# Fitting a nanobody to a glutaredoxin-like protein from Oenococcus oeni

This site on the glutaredoxin-like protein of Oenococcus oeni poses a problem of mixed chemistry. A helix presents small hydrophobic side chains next to a lysine, while a neighboring surface carries methionine, tyrosine, arginine and aspartate. A binder has to cover the nonpolar parts while leaving the charged groups either water or a partner.

The target sequence is: MLIKVYTDQSIQSVATKKCLSNHHVDFKEIKAIGNKKVFDYLRKVKAKMLPYVETENDSWSGYRPDRLRKMIENKS

The starting nanobody is: QWQLVESGGGLVQAGGSLRLSCTASGFTISNFIMGWYRQTAGNEREWVALIDTGGSAVYADSVKGRFTISRDNAKNTVYLQMNSLKPEDTAVYYCTALDDDGGEVGAVYWGQGTPVTVSS

A model of the two together, with the target as the first chain:
């Protein structure tokens, strides 16, 4: 399963990464700060804010404990 | 009206310590992820520390081993113990609260900030 987390230096980005790491979920972190091409991509896909999480079939913006918990439960 | 109020900032010499406090009013912090940011003049805010609802903490690399975040839910207060302070720690420090209630994008609340100056 490929999970991408586009991050900034916000509490929401840190909380998202912490939740995934604590539950041993592998993800690719893509840091947006100082990266114009990443920022342009996020604008193109209409990400509402950072963090922006992409999975195979879903995506969301911000710290979403509901989405994270559901994804973690499906891992089992 | 929901508020976060920081206190404990001031002037301290390099190598010194300060303890910042942040007290919430209008809501209880027990269901919130609490954190600290800092901002130097002319720069963006930099995340410093986070403590989750269960008391587990994460720190920025620049402060790890020197700063400790803690929470006292009974006093509705979060703390930042800052040890071995360096001139580069000079900033306005902001308390934040992130709603951990689930279901929707959580609201983020910010304090007004407390200035910290570390002299060389």
């Amino acid at each position: 399963m490929l999970i991408k987390v586009y991050t900034d230096q916000s509490i929401q980005s840190v909380a998202t990464k912490k939740c995934l790491s604590n539950h041993h979920v592998d993800f690719k972190e893509i840091k947006a700060i100082g990266n114009k091409k990443v920022f342009d991509y996020l604008r193109k896909v209409k990400a509402k804010m950072l963090p922006y999480v992409e999975t195979e079939n879903d995506s969301w913006s911000g710290y979403r404990p509901d989405r994270l918990r559901k994804m973690i439960e499906n891992k089992s | 009206q929901w508020q976060l109020v920081e206190s404990g900032g001031g002037l301290v010499q390099a190598g010194g310590s300060l303890r910042l406090s942040c007290t919430a009013s209008g809501f209880t912090i027990s269901n919130f992820i609490m954190g600290w940011y800092r901002q130097t003049a002319g720069n963006e805010r930099e995340w410093v520390a986070l403590i989750d609802t269960g008391g587990s903490a994460v720190y920025a690399d620049s402060v790890k081993g020197r700063f400790t975040i803690s929470r006292d839910n009974a006093k509705n207060t979060v703390y930042l113990q800052m040890n071995s302070l360096k001139p580069e720690d000079t900033a306005v420090y902001y308390c934040t609260a992130l709603d951990d209630d689930g279901g929707e994008v959580g609201a983020v609340y910010w304090g007004q900030g407390t200035p910290v100056t570390v002299s060389s």

All structures here are computed models, and all binding outcomes are predictions drawn from them, not measurements. Numbering runs sequentially along each chain and follows no antibody scheme. Each candidate is made from, and compared with, the best design so far, called the parent. Mutations are always in the nanobody.

## CDR1 and CDR2 along the target helix

The first candidate carries Ser56Tyr in CDR2, replacing a serine that hydrogen bonds to target Lys18. It is predicted to bind more weakly, so the starting design remains the parent. No reliable pose emerges, but a likely explanation is that tyrosine holds its hydroxyl too far from the backbone to make the same bond.

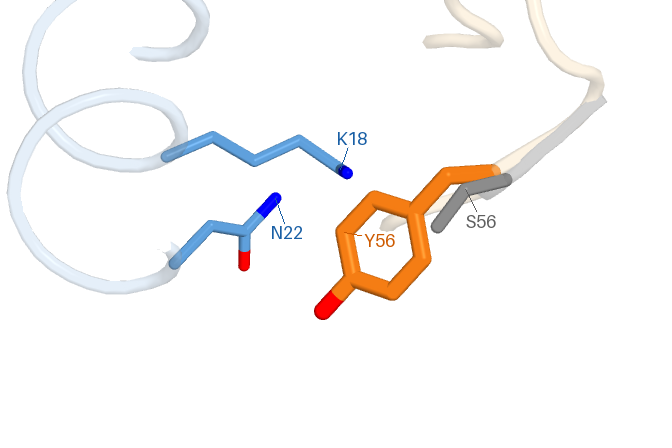
Ser56Tyr is overlaid on the parent's pose, with the old side chain in gray, the new one in orange, and target Lys18 and Asn22 in blue. The close-ups each come from a single predicted structure, whose polar contacts are dashed; the text counts only contacts that most of the models share.

Gly35Leu adds a side chain in CDR1, where glycine only grazes target Ile11. The predicted effect is negative, and the model cannot place the nanobody with confidence. Leucine is chemically a good partner for isoleucine, but there may be no room for it here.

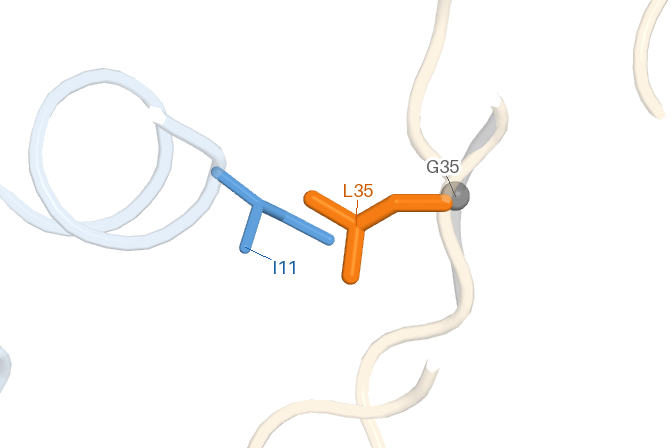
Gly35Leu is overlaid on the parent's pose beside target Ile11.

Gly35Asn puts a polar amide at the same spot next to target Ile11. This candidate also comes out behind in the prediction, with an uncertain pose. Since both a hydrophobic and a polar replacement lose, the position probably needs glycine's small size or its backbone freedom.

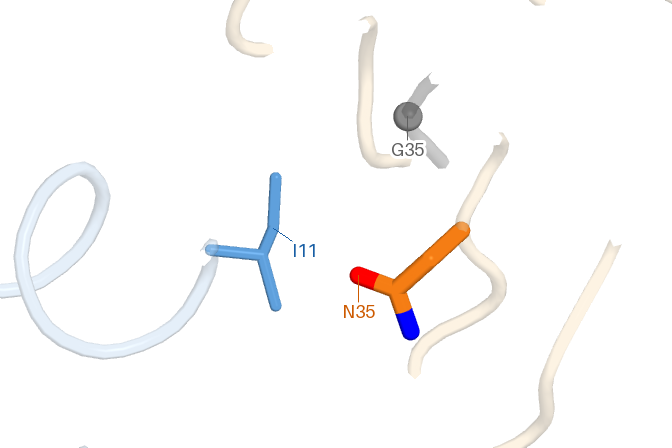
Gly35Asn is shown with target Ile11.

Ser56Thr adds a methyl group to the serine that bonds to target Lys18. The predicted effect is negative, and there is no dependable pose to inspect. Tyrosine and threonine both keep a hydroxyl, which suggests that its exact placement, or the space around it, matters too.

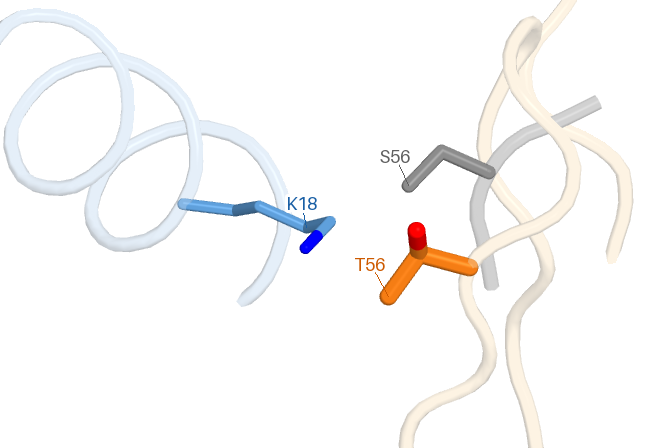
Ser56Thr is shown with target Lys18.

## CDR3 and the rim of the site

The next candidate combines Leu98Trp, Gly103Tyr and Val105Met in CDR3. Leu98 rests against target Ile11, Gln12 and Tyr63. Gly103 skims target Arg64 and Asp66, and Val105 lightly touches target Met49, Ser61, Tyr63 and Arg64. The combination is predicted to bind more weakly and yields no convincing complex. Every side chain grows, so crowding is plausible, though no single mutation can be blamed.

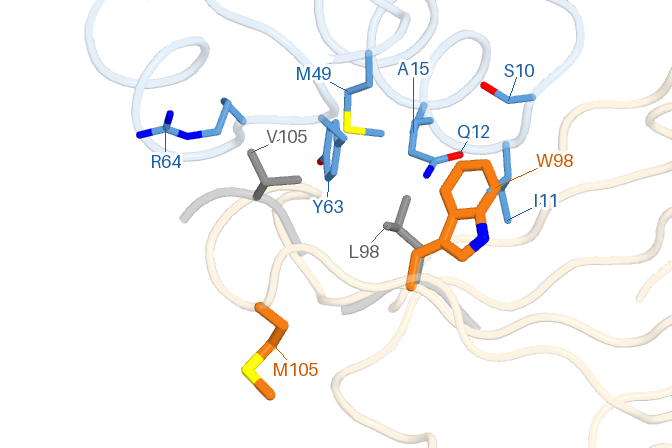
Leu98Trp and Val105Met are overlaid on the parent's pose among target residues including Ile11, Gln12, Met49 and Tyr63.

Glu104Gly removes a CDR3 carboxylate that makes only glancing contact with target Arg64 and Asp66. This candidate is predicted to bind far more tightly and becomes the parent. Gly104 itself just brushes target Pro65 and Asp66, but the nanobody's Gly102 gains a backbone-to-backbone hydrogen bond with Asp66. Glycine may let the loop settle closer, and removing a negative charge near the aspartate may also help.

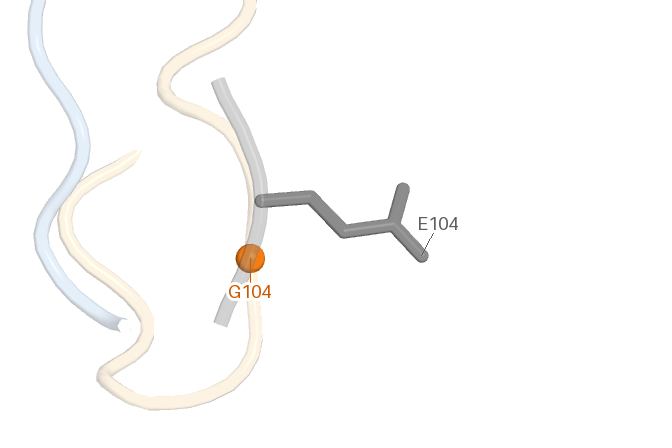
Glu104Gly is shown with the old binder overlaid on the new pose and no target residue close enough to draw.

Val58Ile, Gly104Glu and Ala107Lys come next. Val58 in CDR2 lies against target Val14 and Lys18. In CDR3, Gly104 brushes target Pro65 and Asp66, while Ala107 has no lasting contact. The set comes out ahead in the prediction, and all three mutations are carried forward.

Ile58 leans on target Lys18, the restored Glu104 packs against target Arg64 with a backbone hydrogen bond, and Lys107 finds no steady partner. Elsewhere, nanobody Tyr37 gains a hydrogen bond to the backbone of target Gln9, Gly106 gains a backbone hydrogen bond to target Gln12, and Val108 reaches target Ile11. The Gly102 bond is lost, as is the contact of framework Trp47 with target Ile11. The interface seems to shift as a whole, and the gain need not mean that glutamate itself helps.

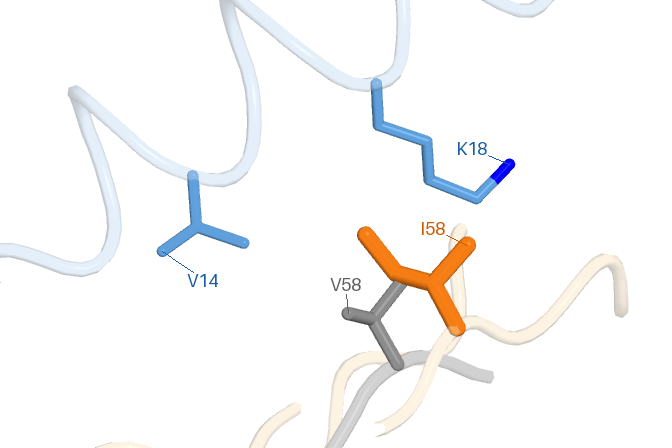
Val58Ile is shown with target Val14 and Lys18.

Asp101Arg and Gly103Arg make CDR3 more positive. Asp101 has no consistent target contact, and Gly103 makes a backbone hydrogen bond to target Arg64. The predicted effect is positive, making this the new parent. Arg103 keeps that bond and lies against target Asp66, Arg101 remains unengaged, and Gly106 loses its bond to target Gln12. Positive charge near the aspartate is a reasonable explanation, although this candidate cannot separate the two mutations.

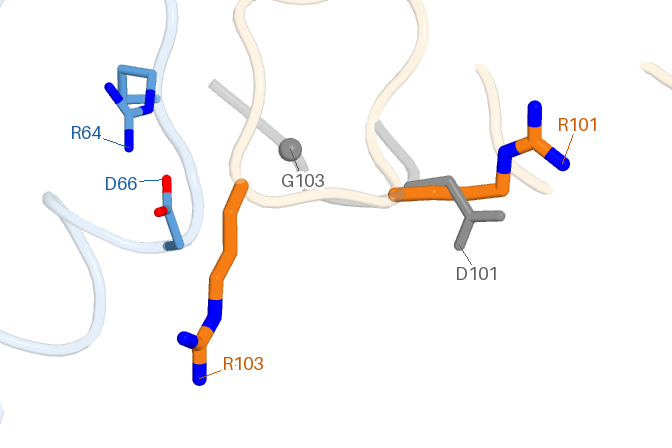
Gly103Arg and Asp101Arg are shown with target Arg64 and Asp66.

Another CDR3 candidate carries Thr96Leu, Leu98Val and Gly102Glu. In the parent, Thr96 contacts target Ile11, Leu98 spans target Ile11, Gln12 and Tyr63, and Gly102 grazes target Pro65 and Asp66. It comes out far behind in the prediction, without a trustworthy pose. The causes could include disturbed packing around Ile11, valine's shorter reach, or a new carboxylate near Asp66.

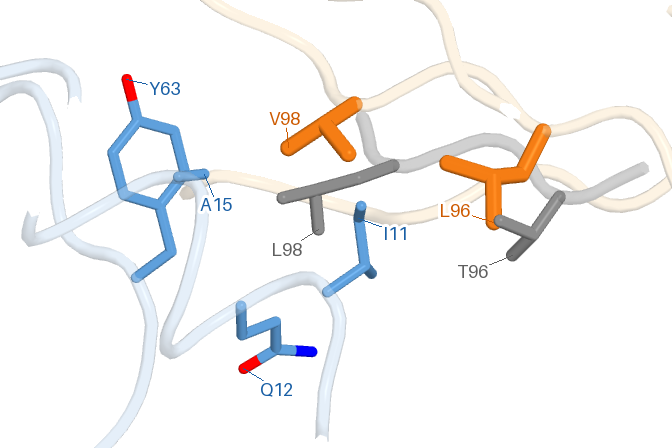
Leu98Val and Thr96Leu are shown with target Ile11, Gln12, Ala15 and Tyr63.

## The CDR2 face and the CDR3 tip

Leu50His changes a CDR2 leucine that covers target Val14, Ala15 and Lys18. It is predicted to bind much more weakly. His50 contacts target Ile11 and Val14 instead, and nanobody Val105 loses its packing against target Met49. A flat, polar ring probably fits this aliphatic stretch of helix less well than leucine does.

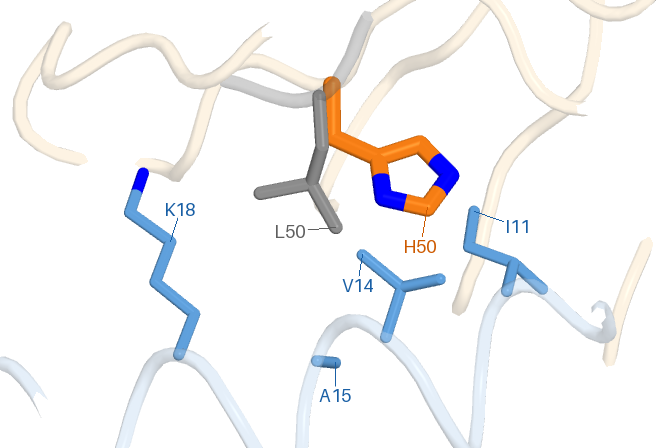
Leu50His is shown with target Ile11, Val14, Ala15 and Lys18.

Asp52Gln, Glu104Val and Val105Phe alter both loops. Asp52 forms a salt bridge with target Lys18, Glu104 has no stable contact in this parent, and Val105 sits against target Met49. The predicted effect is strongly negative, and the pose is unresolved. Neutral glutamine cannot keep the salt bridge and phenylalanine may be too bulky, but the share of each mutation is unknown.

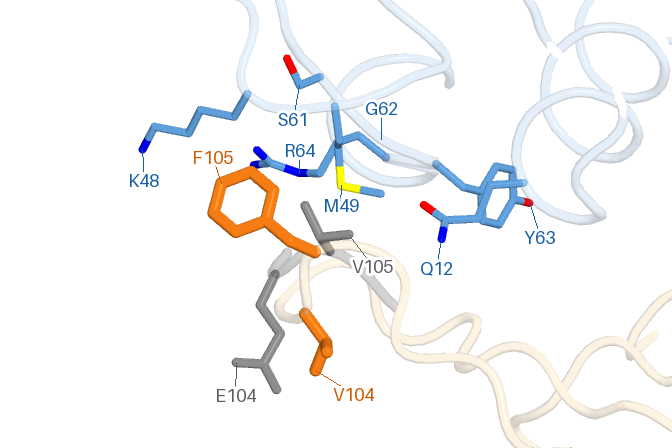
Val105Phe and Glu104Val are shown with target residues including Met49, Ser61, Tyr63 and Arg64.

Ala57Arg replaces a CDR2 alanine in marginal contact with target Lys18. The candidate comes out far behind in the prediction. Arg57 has no steady partner, Tyr37 loses its bond to target Gln9, and Val105 trades target Met49 for Pro65. Repulsion from the lysine might shift the nanobody, but the contacts do not clearly explain so large a loss.

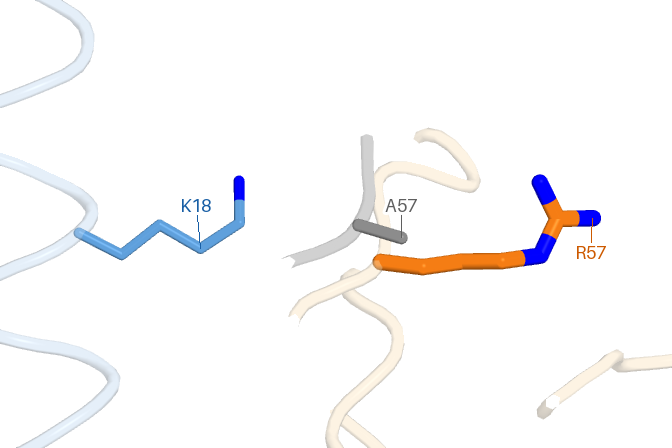
Ala57Arg is shown with target Lys18.

Arg103Gly and Val105Pro are paired in CDR3. Arg103 has a backbone hydrogen bond to target Arg64 and rests on target Asp66, while Val105 contacts target Met49. Predicted binding is about unchanged, and the parent stays. Gly103 keeps the backbone bond, Pro105 reaches both Met49 and Arg64, and Gly106 gains a main-chain hydrogen bond with target Tyr63. Either the Arg103 side chain contributes little, or the new contacts offset its loss.

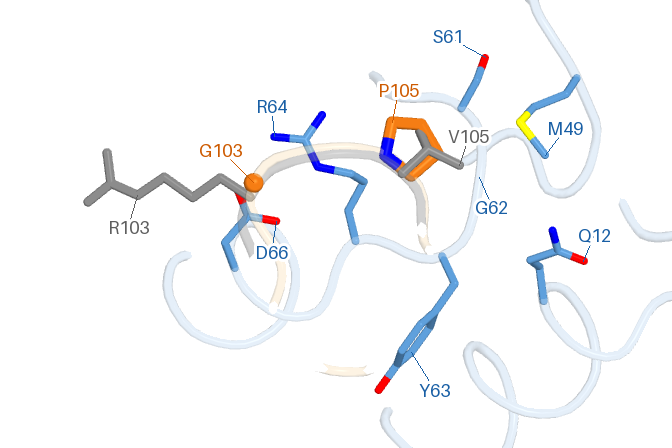
Val105Pro and Arg103Gly are shown with target residues including Met49, Tyr63, Arg64 and Asp66.

Leu50Asn swaps the leucine over target Val14, Ala15 and Lys18 for an amide of similar shape. The predicted effect is strongly negative. Asn50 contacts target Ile11 and Val14, while the nanobody loses both the Asp52 salt bridge and the Val105 contact with target Met49. Leucine's nonpolar surface may therefore also help hold Lys18 in place for its charged partner.

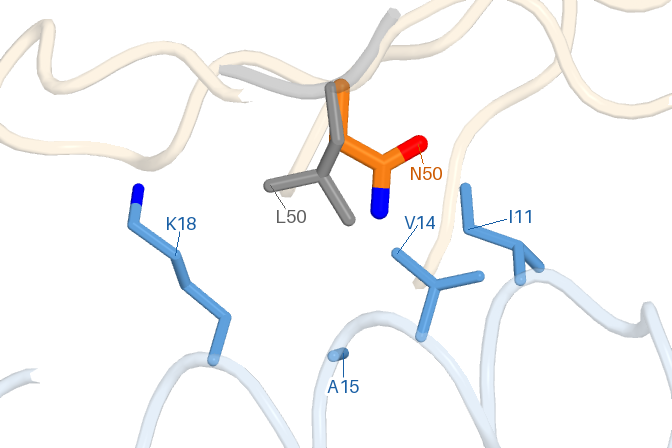
Leu50Asn is shown with target Ile11, Val14, Ala15 and Lys18.

Leu50Val, Gly102His and Arg103Trp change that same leucine, the glycine skimming target Pro65 and Asp66, and the arginine engaging target Arg64 and Asp66. This candidate is predicted to bind far more weakly. Val50 reaches only target Val14, Trp103 merely grazes Asp66, and Val105 leaves target Met49. His102 gains a main-chain bond with Asp66 and contact with target Arg69, apparently too little to compensate. Reduced coverage of the helix would fit the other results at position 50, though it is not isolated here.

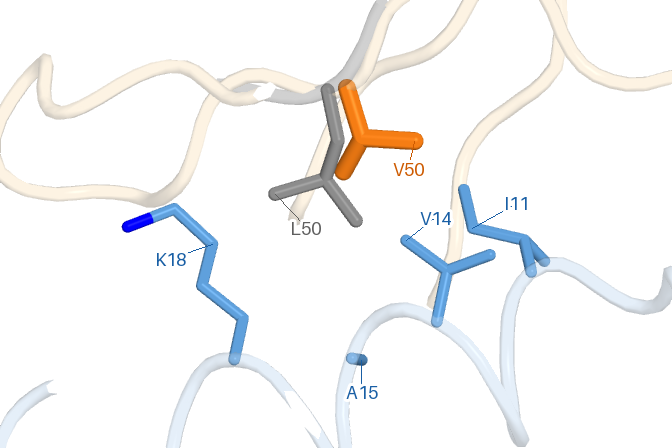
Leu50Val is shown with target Ile11, Val14, Ala15 and Lys18.

Glu104Gly now appears in a parent whose glutamate has no persistent target contact. It is predicted to bind more tightly and is carried forward. Gly104 lightly touches the target from Tyr63 through Asp66. Nanobody Gly106 gains backbone hydrogen bonds to target Gln12 and the main chain of Tyr63, and Leu50 extends its packing to target Ile11. In both backgrounds where this mutation is made alone, a nearby residue gains backbone bonding, which suggests that glycine helps the loop fit.

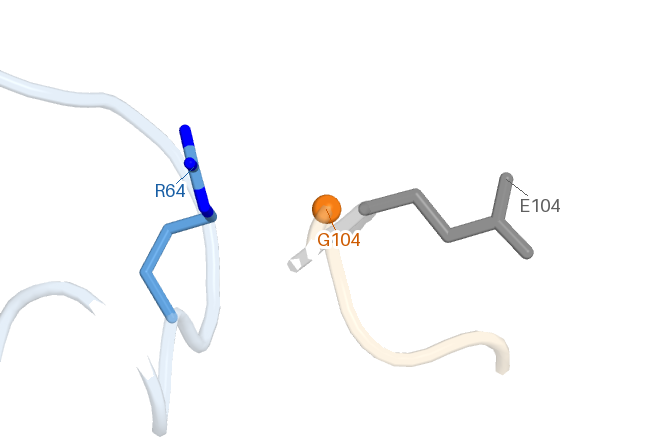
Glu104Gly is shown with target Arg64.

## Between the target helix and Tyr63

Leu50Asp, Ser56Tyr and Leu98Gln are made together. Leu50 now covers target Ile11, Val14, Ala15 and Lys18, Ser56 bonds to that lysine, and Leu98 contacts target Ile11, Gln12 and Tyr63. The candidate comes out far behind in the prediction and has no credible pose. Burying polar groups in place of both leucines is probably costly, and Ser56Tyr is already unfavorable alone in the starting design.

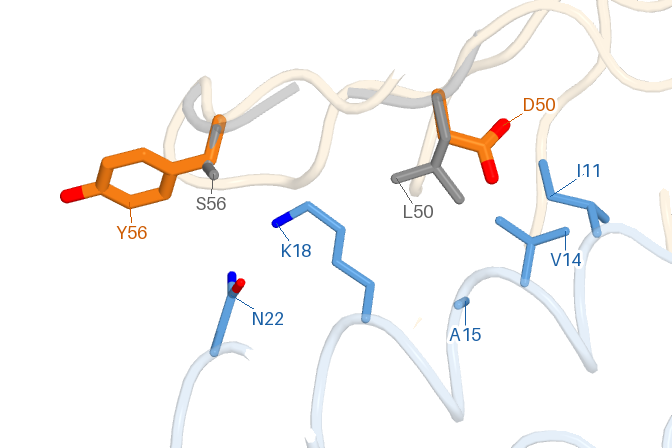
Leu50Asp and Ser56Tyr are overlaid on the parent's pose with target Ile11, Val14, Ala15, Lys18 and Asn22.

Leu98His changes only the leucine bridging target Ile11, Gln12 and Tyr63. It is predicted to bind much more weakly, and the model does not settle on a complex. Every candidate that replaces this leucine loses, and here no other mutation shares the blame. The position likely needs both leucine's shape and its nonpolar character.

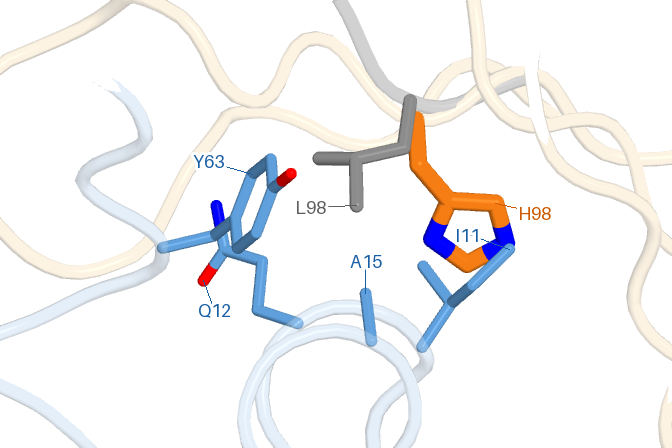
Leu98His is overlaid on the parent's pose with target Ile11, Gln12, Ala15 and Tyr63.

Ile33Leu moves the branch point of a CDR1 side chain that rests against target Tyr63. The predicted effect is roughly neutral, so the parent is kept. Leu33 retains Tyr63 and adds target Ala15, while nanobody Asp52 and Thr96 gain packing against target Lys18 and Ile11, respectively. Either isomer seems to supply enough hydrophobic surface, and the extra contacts bring no clear benefit.

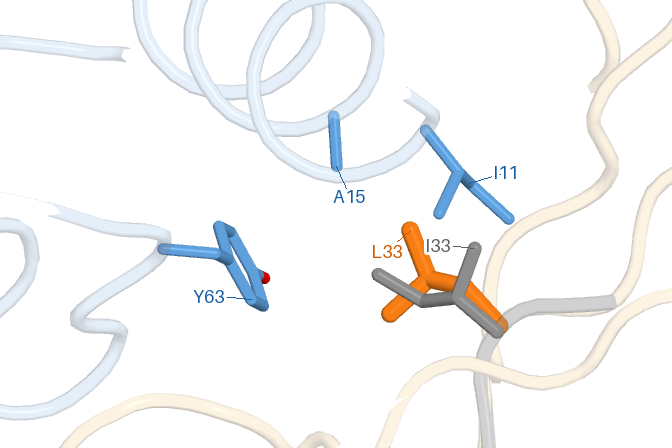
Ile33Leu is shown with target Ile11, Ala15 and Tyr63.

## The interface as a whole

The best design of the series is the candidate with the second Glu104Gly mutation. It differs from the start by Val58Ile, Asp101Arg, Gly103Arg, Glu104Gly and Ala107Lys. It is predicted to bind far more tightly than the starting nanobody, and its interface is modeled with confidence.

Its sequence is: QWQLVESGGGLVQAGGSLRLSCTASGFTISNFIMGWYRQTAGNEREWVALIDTGGSAIYADSVKGRFTISRDNAKNTVYLQMNSLKPEDTAVYYCTALDDRGRGVGKVYWGQGTPVTVSS

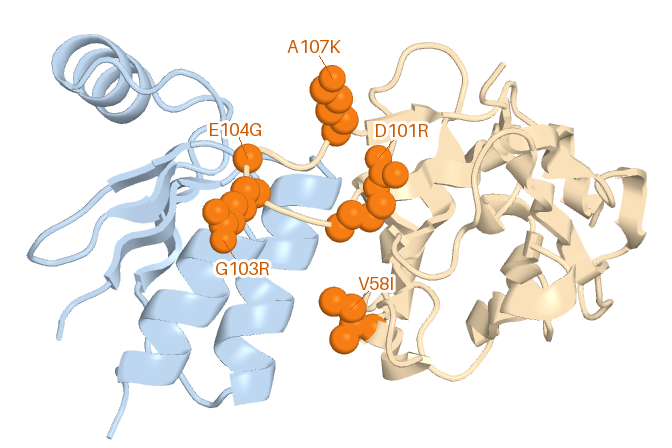
The whole final complex is shown with the target in pale blue, the nanobody in pale orange, and side chains that differ from the start as orange spheres.

The predictions favor a binder with a medium-sized aliphatic center: Leu50 over target Ile11, Val14, Ala15 and Lys18, and Leu98 across target Ile11, Gln12 and Tyr63. Nanobody Tyr37, Trp47 and Val108 add packing along the helix, though they are never varied. Target Tyr63 meets nanobody Asp100 and accepts either isoleucine or leucine at position 33. Around target Lys18, the favored arrangement is a carboxylate at 52, a small hydroxyl at 56 and a branched hydrophobic residue at 58.

In CDR3, the predictions favor glycine at 104, with compact Val105 against target Met49 and the Gly106 backbone bonding to target Gln12 and Tyr63. Basic residues at 101, 103 and 107 are compatible with this arrangement, but none is shown to help alone. The changes to avoid, by the same predictions, are polar or differently sized replacements for the two central leucines, larger residues at 35 and 56, and arginine at 57 near the target's lysine.